# Substitutions in a minibinder against HypA

The target is HypA from Chitinophaga, a maturation factor that helps deliver nickel to hydrogenases. The site covers the start of its chain, its first helix and a second helical stretch with adjoining loops.

Target sequence, possibly one domain of the protein: MHELSIVMGIIDVVTEYAKGAPVKEVTLDIGCLTTIEMFAFDMAWKQAIKGTLLEKATLDINRIAGSAVCLECGNEFAITEVYDACTGCGSHLIHIAKGKELKVRSLIIF

Starting binder, 81 residues: NKFGESNIEYLKEVHQRMRAWMKKKGIDPKGPPSEEEAKEMVKELLEITGDKEITLVILFELLPFYSEELKERFRKIVEEQ

Folding the sequences together gives this model.
């Protein structure tokens, strides 16, 4: 249970922030290293917003590419998988700096 | 919605009914279903929902992840109905 559950959690957060006002626009940050499949997310979103304050809202999604910093050599590098090794030294001791985001960046009410 | 009920509550109920149905059928929710199990899952969900899009939303939620291949298989089975 993944995309629908994530969508429901986001709707709860947005609904709380909107305090009963109909929502015009929602902007999300969704990292590319998350396991979220965007087709499934979009389908779940379409169904879940019906009958909510978000029913008329446009959805804007910022996909954030994965990046890491090697803790052994300090190299900053792009990653596509959480288990990727440093491109500079081959170490797996890395810190993921970007790509795991799942948050509401902003909302606009009517 | 303003009435305290939304499509979310319906989706939750359908999901719960489908999980219970899978348990009774002996279908393991953590592993890939067989071809026959996938067809049975689609048939049961369509009988409950009457809607192909809602059926796909629930099918994709029932499985913890998987591959694009499994989701495409469900999409094709649903289209064949």
């Amino acid at each position: 249970m993944h995309e629908l559950s994530i969508v429901m959690g986001i709707i709860d957060v947005v609904t709380e922030y909107a305090k009963g006002a109909p929502v015009k626009e929602v902007t999300l940050d969704i990292g590319c290293l998350t396991t979220i499949e965007m087709f499934a997310f979009d389908m779940a979103w379409k169904q879940a917003i019906k009958g909510t304050l978000l029913e008329k809202a446009t959805l804007d999604i910022n996909r954030i590419a994965g990046s890491a910093v090697c803790l052994e050599c300090g190299n900053e590098f792009a990653i596509t998988e959480v288990y990727d090794a440093c491109t500079g030294c081959g170490s797996h001791l890395i810190h993921i700096a970007k790509g795991k985001e799942l948050k509401v960046r902003s909302l606009i009410i009517f | 919605n303003k009435f305290g009920e939304s499509n979310i509550e319906y989706l939750k109920e359908v999901h719960q009914r489908m999980r219970a149905w899978m348990k009774k059928k002996g279908i393991d929710p953590k592993g890939p279903p067989s071809e026959e199990e996938a067809k049975e899952m689609v048939k049961e969900l369509l009988e409950i929902t009457g809607d192909k899009e809602i059926t796909l939303v629930i099918l994709f939620e029932l499985l913890p992840f998987y591959s694009e291949e499994l989701k495409e298989r469900f999409r094709k089975i649903v289209e064949e109905q």

The target offers hydrophobic side chains at L4, M8, I11, F39 and M43, alongside charged ones at E3, E37 and K46. All structures and effects on binding described here are a model's predictions, presumably reasonable but not measured.

## 1. Positions 54 and 67

Binder I54 rests against target Q47, while binder loop residue S67 has no stable contact. Is I to L at position 54, with S to D at position 67, an improvement or a regression from the starting design?

Prediction: A regression. The model cannot place this variant reliably, so its contacts offer no explanation, and neither substitution can be blamed alone.

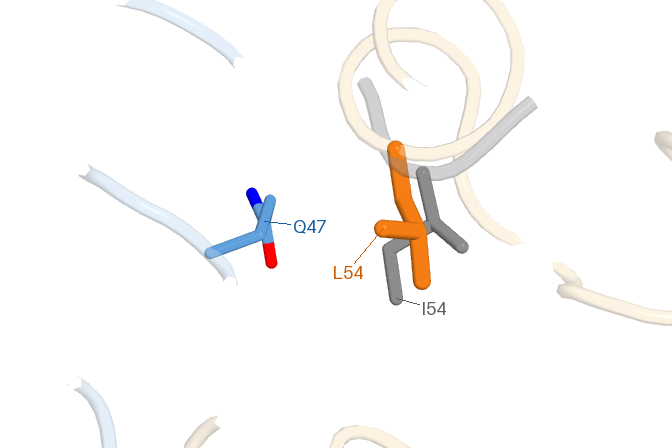
I to L at position 54, overlaid on the earlier pose near target Q47, with the old side chain gray, the new one orange and target residues blue. The close-ups each come from a single predicted structure, whose polar contacts are dashed; the discussion ignores those that don't recur across predictions.

## 2. Position 63

Binder L63 lies in a loop with no steady hold on the target. Does L to V at position 63 hurt binding?

Prediction: No, it is essentially neutral. Valine only grazes target H2, probably too lightly to matter. The starting design stays.

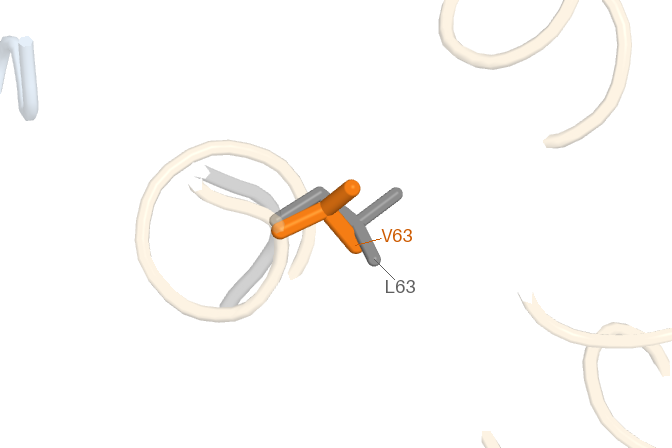
L to V at position 63, with no target residue close enough to draw.

## 3. Position 68

E68, in the binder's fourth helix, sits near the similarly charged target E37. Would E to K at position 68 bind better or worse than the best design so far?

Prediction: Better, and the substitution is carried forward. Lysine only brushes target E37, so relief of repulsion is the likely reason. Elsewhere, the backbone of binder L63 gains a hydrogen bond to target H2, and binder K71 loses its salt bridge to target E37.

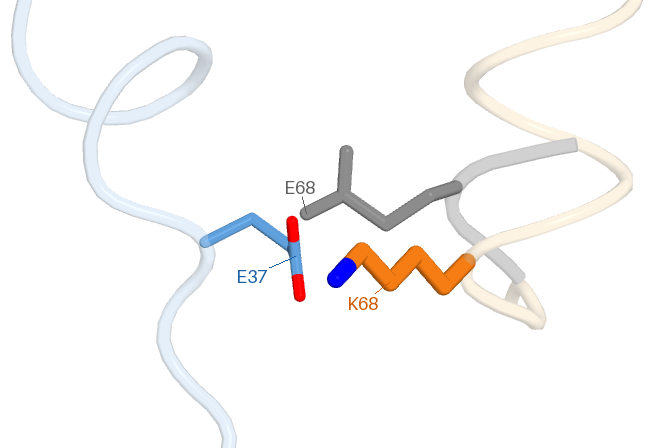
E to K at position 68, beside target E37.

## 4. Positions 15 and 71

H15, in the binder's first helix, has no regular partner. K71, in its fourth, forms a salt bridge with target E3 and lies against target E37. Hypothetically, would H to M at position 15, with K to Y at position 71, make binding worse or better?

Prediction: Far better, and both are kept. Methionine meets target L4 and tyrosine meets target F39. Binder E61 gains hydrogen bonds to target H2 and S5, while binder L63 and R75 lose their respective links to target H2 and F39. Burying more hydrophobic surface probably helps, though the credit cannot be divided between the substitutions.

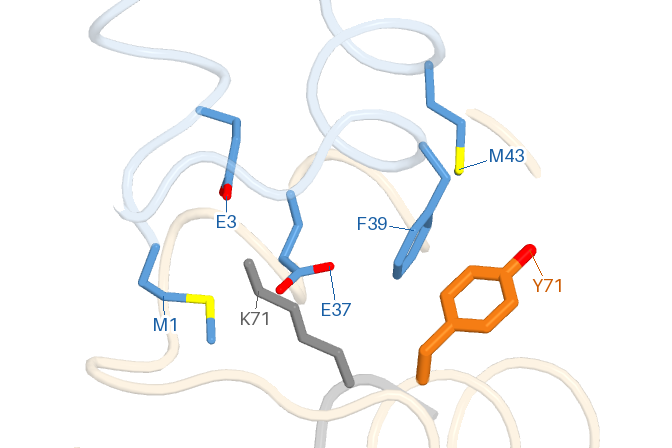
K to Y at position 71, among target M1, E3, E37, F39 and M43.

## 5. Position 5

Binder loop residue E5 makes no lasting contact. Is E to G at position 5 an improvement or a regression?

Prediction: Neither; it performs on par and is not kept. Glycine just skims target K50 and G51, suggesting that this position contributes little.

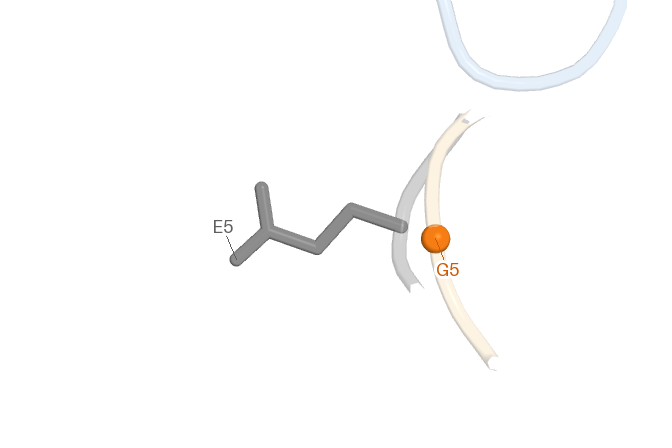
E to G at position 5, with no target residue within drawing range.

## 6. Position 65

Binder F65, in a loop, lightly touches target M1. Before it goes on an order sheet, does F to P at position 65 hurt binding?

Prediction: No, it helps, and it is carried forward. Proline touches target M1 just as lightly, while binder K68 now settles against target E37. Proline restricts the backbone and may steady the loop leading into the fourth helix.

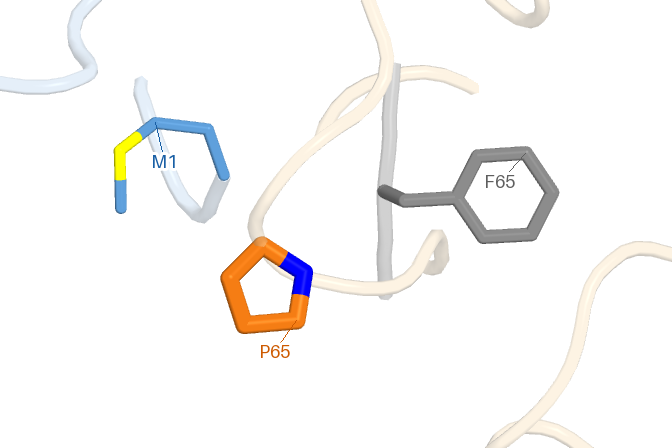
F to P at position 65, near target M1.

## 7. Position 63

Binder loop residue L63 now grazes target H2. In this setting, would L to V at position 63 bind better or worse than the best design so far?

Prediction: About the same, so leucine stays. Valine has no stable contact, again suggesting a peripheral position.

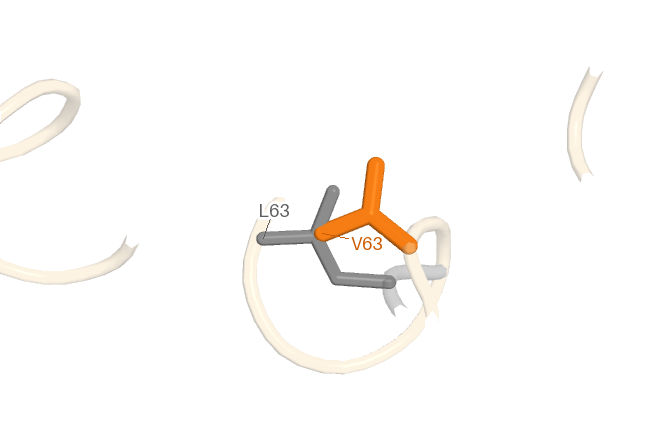
L to V at position 63, with no target residue near enough to show.

## 8. Position 56

L56, in the binder's third helix, leans on target M43. Hypothetically, would L to F at position 56 make binding worse or better?

Prediction: Worse. Phenylalanine still meets target M43, but binder K68 and Y71 lose their packing against target E37, and Y71 loses a hydrogen bond to target E3. The bulkier ring may nudge the fourth helix out of position.

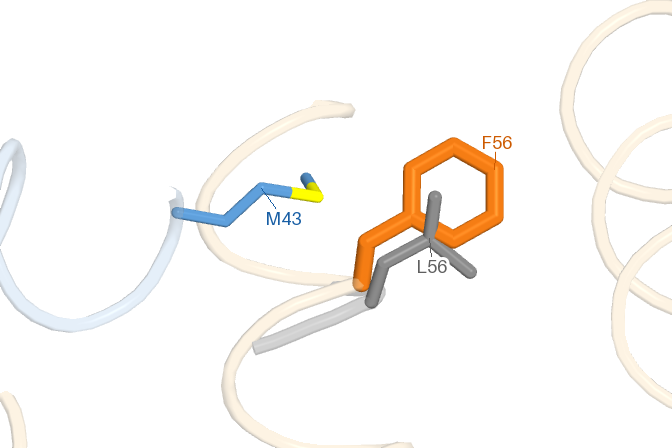
L to F at position 56, beside target M43.

## 9. Positions 8 and 57

Binder I8, in the first helix, nestles against target M8, I11 and A48. Binder V57, in the third, contacts target L4, M43 and A44. Is I to Q at position 8, with V to N at position 57, an improvement or a regression?

Prediction: A large regression. No dependable bound arrangement emerges. Polar amides are probably costly to bury against these hydrophobic patches, although neither substitution is tested alone.

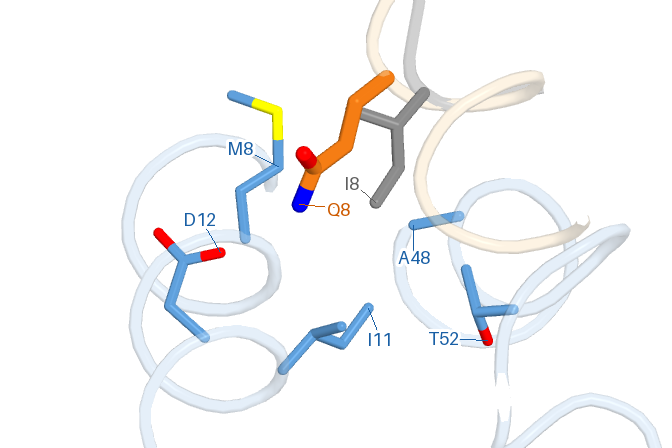
I to Q at position 8, overlaid on the earlier pose among target M8, I11, D12, A48 and T52.

## 10. Position 12

K12, in the binder's first helix, lies against target M8. Does K to M at position 12 hurt binding?

Prediction: Yes, binding is expected to suffer. Methionine still contacts target M8, but binder L11 loses touch with target A48. A small shift of the helix might be responsible, though the contacts leave the cause unclear.

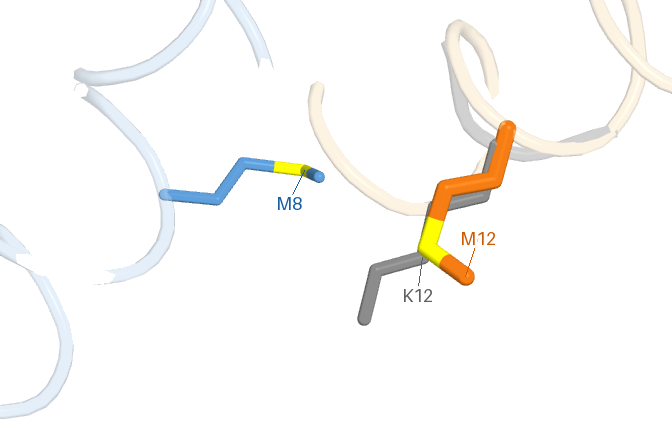
K to M at position 12, beside target M8.

## 11. Position 68

Binder K68 rests on target E37 from the fourth helix. Would K to E at position 68 bind better or worse than the best design so far?

Prediction: Worse. Glutamate finds no steady partner, and binder Y71 loses contact with target A40. Together with variant 3, this suggests that negative charge is unwelcome near target E37.

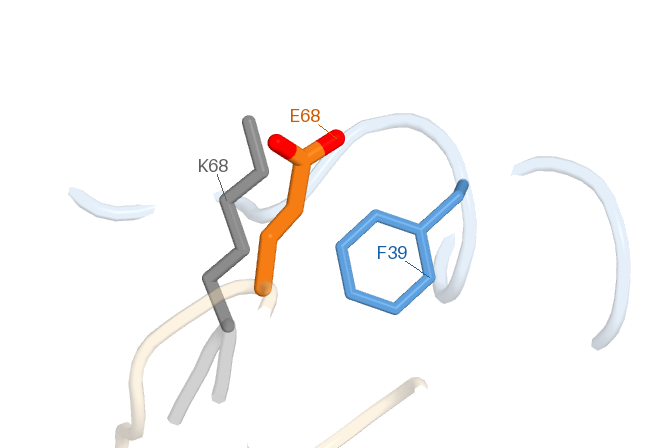
K to E at position 68, with the old binder overlaid on the new pose and target F39 drawn.

## 12. Positions 4 and 75

Binder loop residue G4 has no consistent contact, while binder R75, in the fourth helix, is back against target F39. Hypothetically, would G to L at position 4, with R to K at position 75, make binding worse or better?

Prediction: Far worse. The binder's placement becomes uncertain. Leucine might crowd the target or strain the loop, and lysine lacks arginine's flat group for covering a ring, but these possibilities cannot be separated.

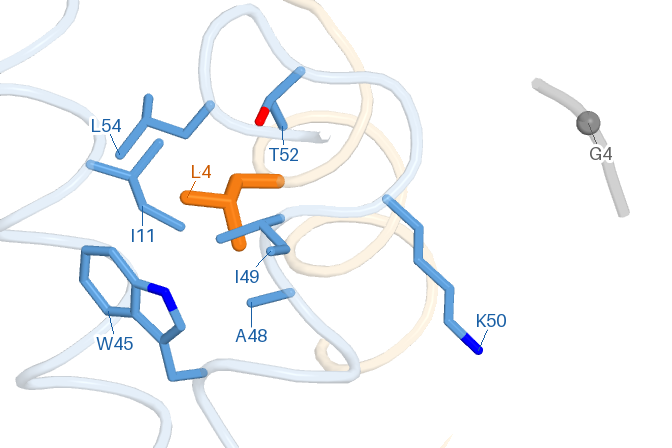
G to L at position 4, overlaid on the earlier pose near target I11, W45, A48, I49, K50, T52 and L54.

## 13. Position 54

I54, in the binder's third helix, contacts target Q47. Is I to V at position 54 an improvement or a regression?

Prediction: Neither; it performs on par, and isoleucine stays. Valine still reaches target Q47, so a smaller side chain with the same branching near the backbone seems sufficient.

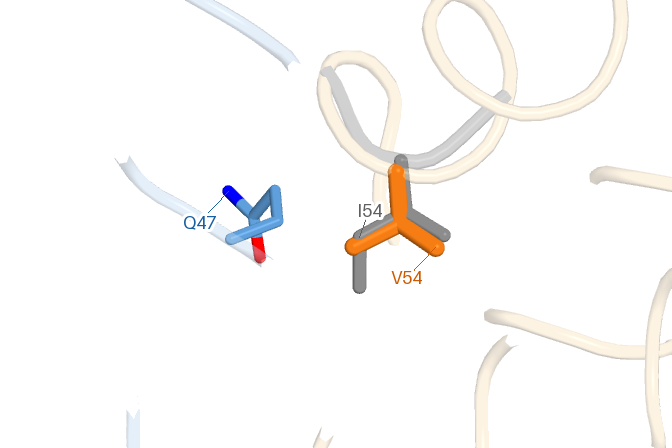
I to V at position 54, beside target Q47.

## 14. Position 60

F60, in the binder's third helix, sits against target F39 and A40. Before it is ordered, does F to I at position 60 hurt binding?

Prediction: Yes, modelled binding suffers greatly. Isoleucine keeps target A40 but loses F39. Binder K68 and Y71 also slip from target E37, and Y71 loses its hydrogen bond to target E3. The phenylalanine ring probably both covers target F39 and supports the neighboring contacts.

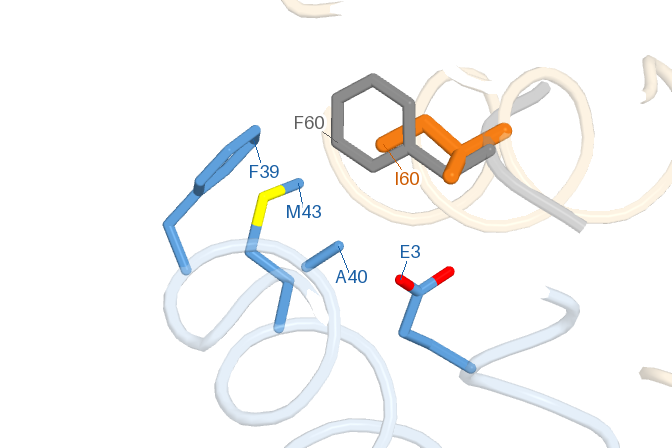
F to I at position 60, among target E3, F39, A40 and M43.

## 15. Positions 61 and 72

Binder E61, in the third helix, hydrogen-bonds to the backbone of target E3, L4 and S5, to the S5 side chain and, through its own backbone, to target H2. Binder E72, in the fourth, has no stable contact. Would E to Y at position 61, with E to M at position 72, bind better or worse?

Prediction: Far worse. The model finds no convincing placement. A carboxylate suits the exposed backbone NH groups at the start of the target's helix, and tyrosine probably cannot replace it. The substitution at position 72 may also contribute.

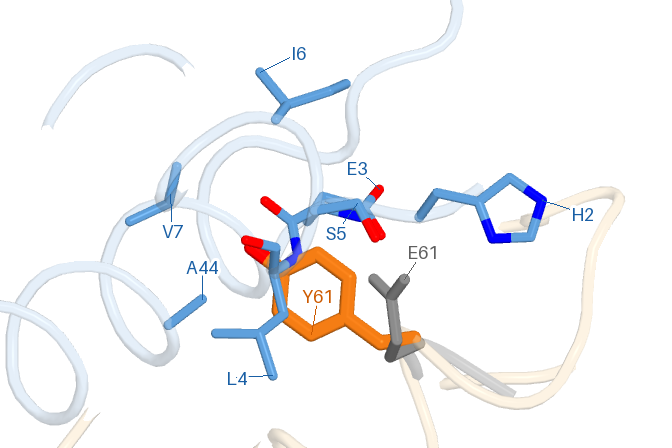
E to Y at position 61, overlaid on the earlier pose near target H2 through V7 and A44.

## 16. Position 61

Binder E61 holds that hydrogen-bond network and also lies against target H2, L4 and S5. Hypothetically, would E to D at position 61 make binding worse or better?

Prediction: Neither, so glutamate stays. Aspartate makes fewer hydrogen bonds but retains those to target L4 and S5, while binder F60 gains contact with target M43. The carboxylate appears to matter more than side-chain length.

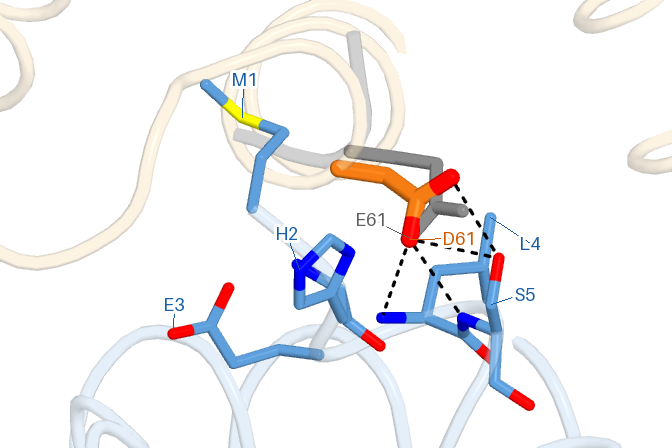
E to D at position 61, beside target M1 through S5.

## 17. Position 11

L11, in the binder's first helix, fits against target L4, Q47 and A48. Is L to S at position 11 an improvement or a regression?

Prediction: A large regression. The complex can no longer be modelled with confidence. Small, polar serine probably leaves a gap where leucine bridges the two target helices.

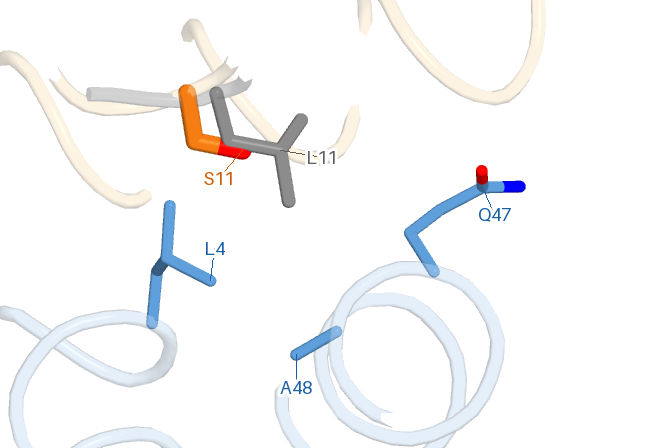
L to S at position 11, overlaid on the earlier pose near target L4, Q47 and A48.

## 18. Position 65

Binder loop residue P65 only brushes target M1. Does P to V at position 65 hurt binding?

Prediction: Yes, computed binding suffers. Valine makes no lasting contact, but losing so faint a touch explains little. Proline outranks both phenylalanine and valine here, which points to loop shape.

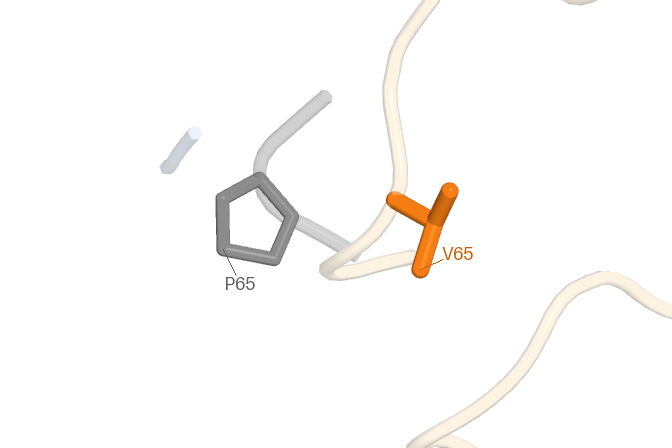
P to V at position 65, with the old binder overlaid on the new pose and no target residue close enough to draw.

## What does this target want from a binder?

The best design overall is variant 6, predicted to bind far better than the start. It carries H to M at position 15, F to P at position 65, E to K at position 68 and K to Y at position 71.

Final sequence: NKFGESNIEYLKEVMQRMRAWMKKKGIDPKGPPSEEEAKEMVKELLEITGDKEITLVILFELLPPYSKELYERFRKIVEEQ

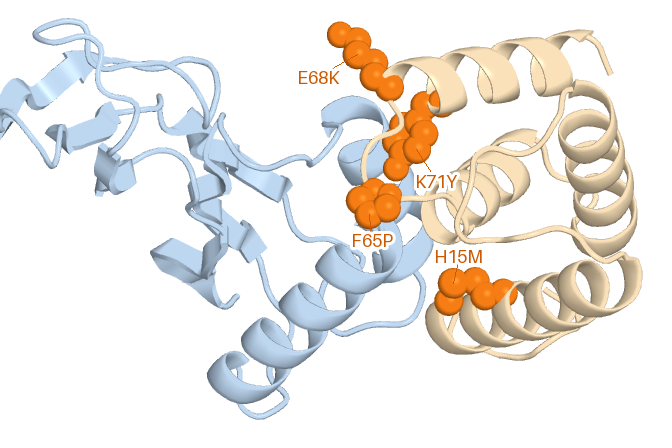
The whole final complex, with the target pale blue, the binder pale orange and side chains that differ from the start as orange spheres.

The predictions favor a hydrophobic center. Binder L11 spans target L4, Q47 and A48, and aromatic binder F60 covers target F39 and A40; single substitutions support both. Nonpolar binder I8, V57 and M15 and aromatic Y71 extend this surface, though their evidence comes from paired substitutions.

Around that center, the predictions favor glutamate or aspartate at binder position 61 to cap the target's first helix, lysine over glutamate at 68 near target E37, and proline in the loop at 65. Valine is tolerated at binder positions 54 and 63, as is glycine at 5.

On the binder, they disfavor polar replacements in the center, losing the ring at 60, adding one at 56, methionine for lysine at 12 and negative charge at 68. Binder G4 and R75 are also safest retained, since changing them together sharply weakens predicted binding.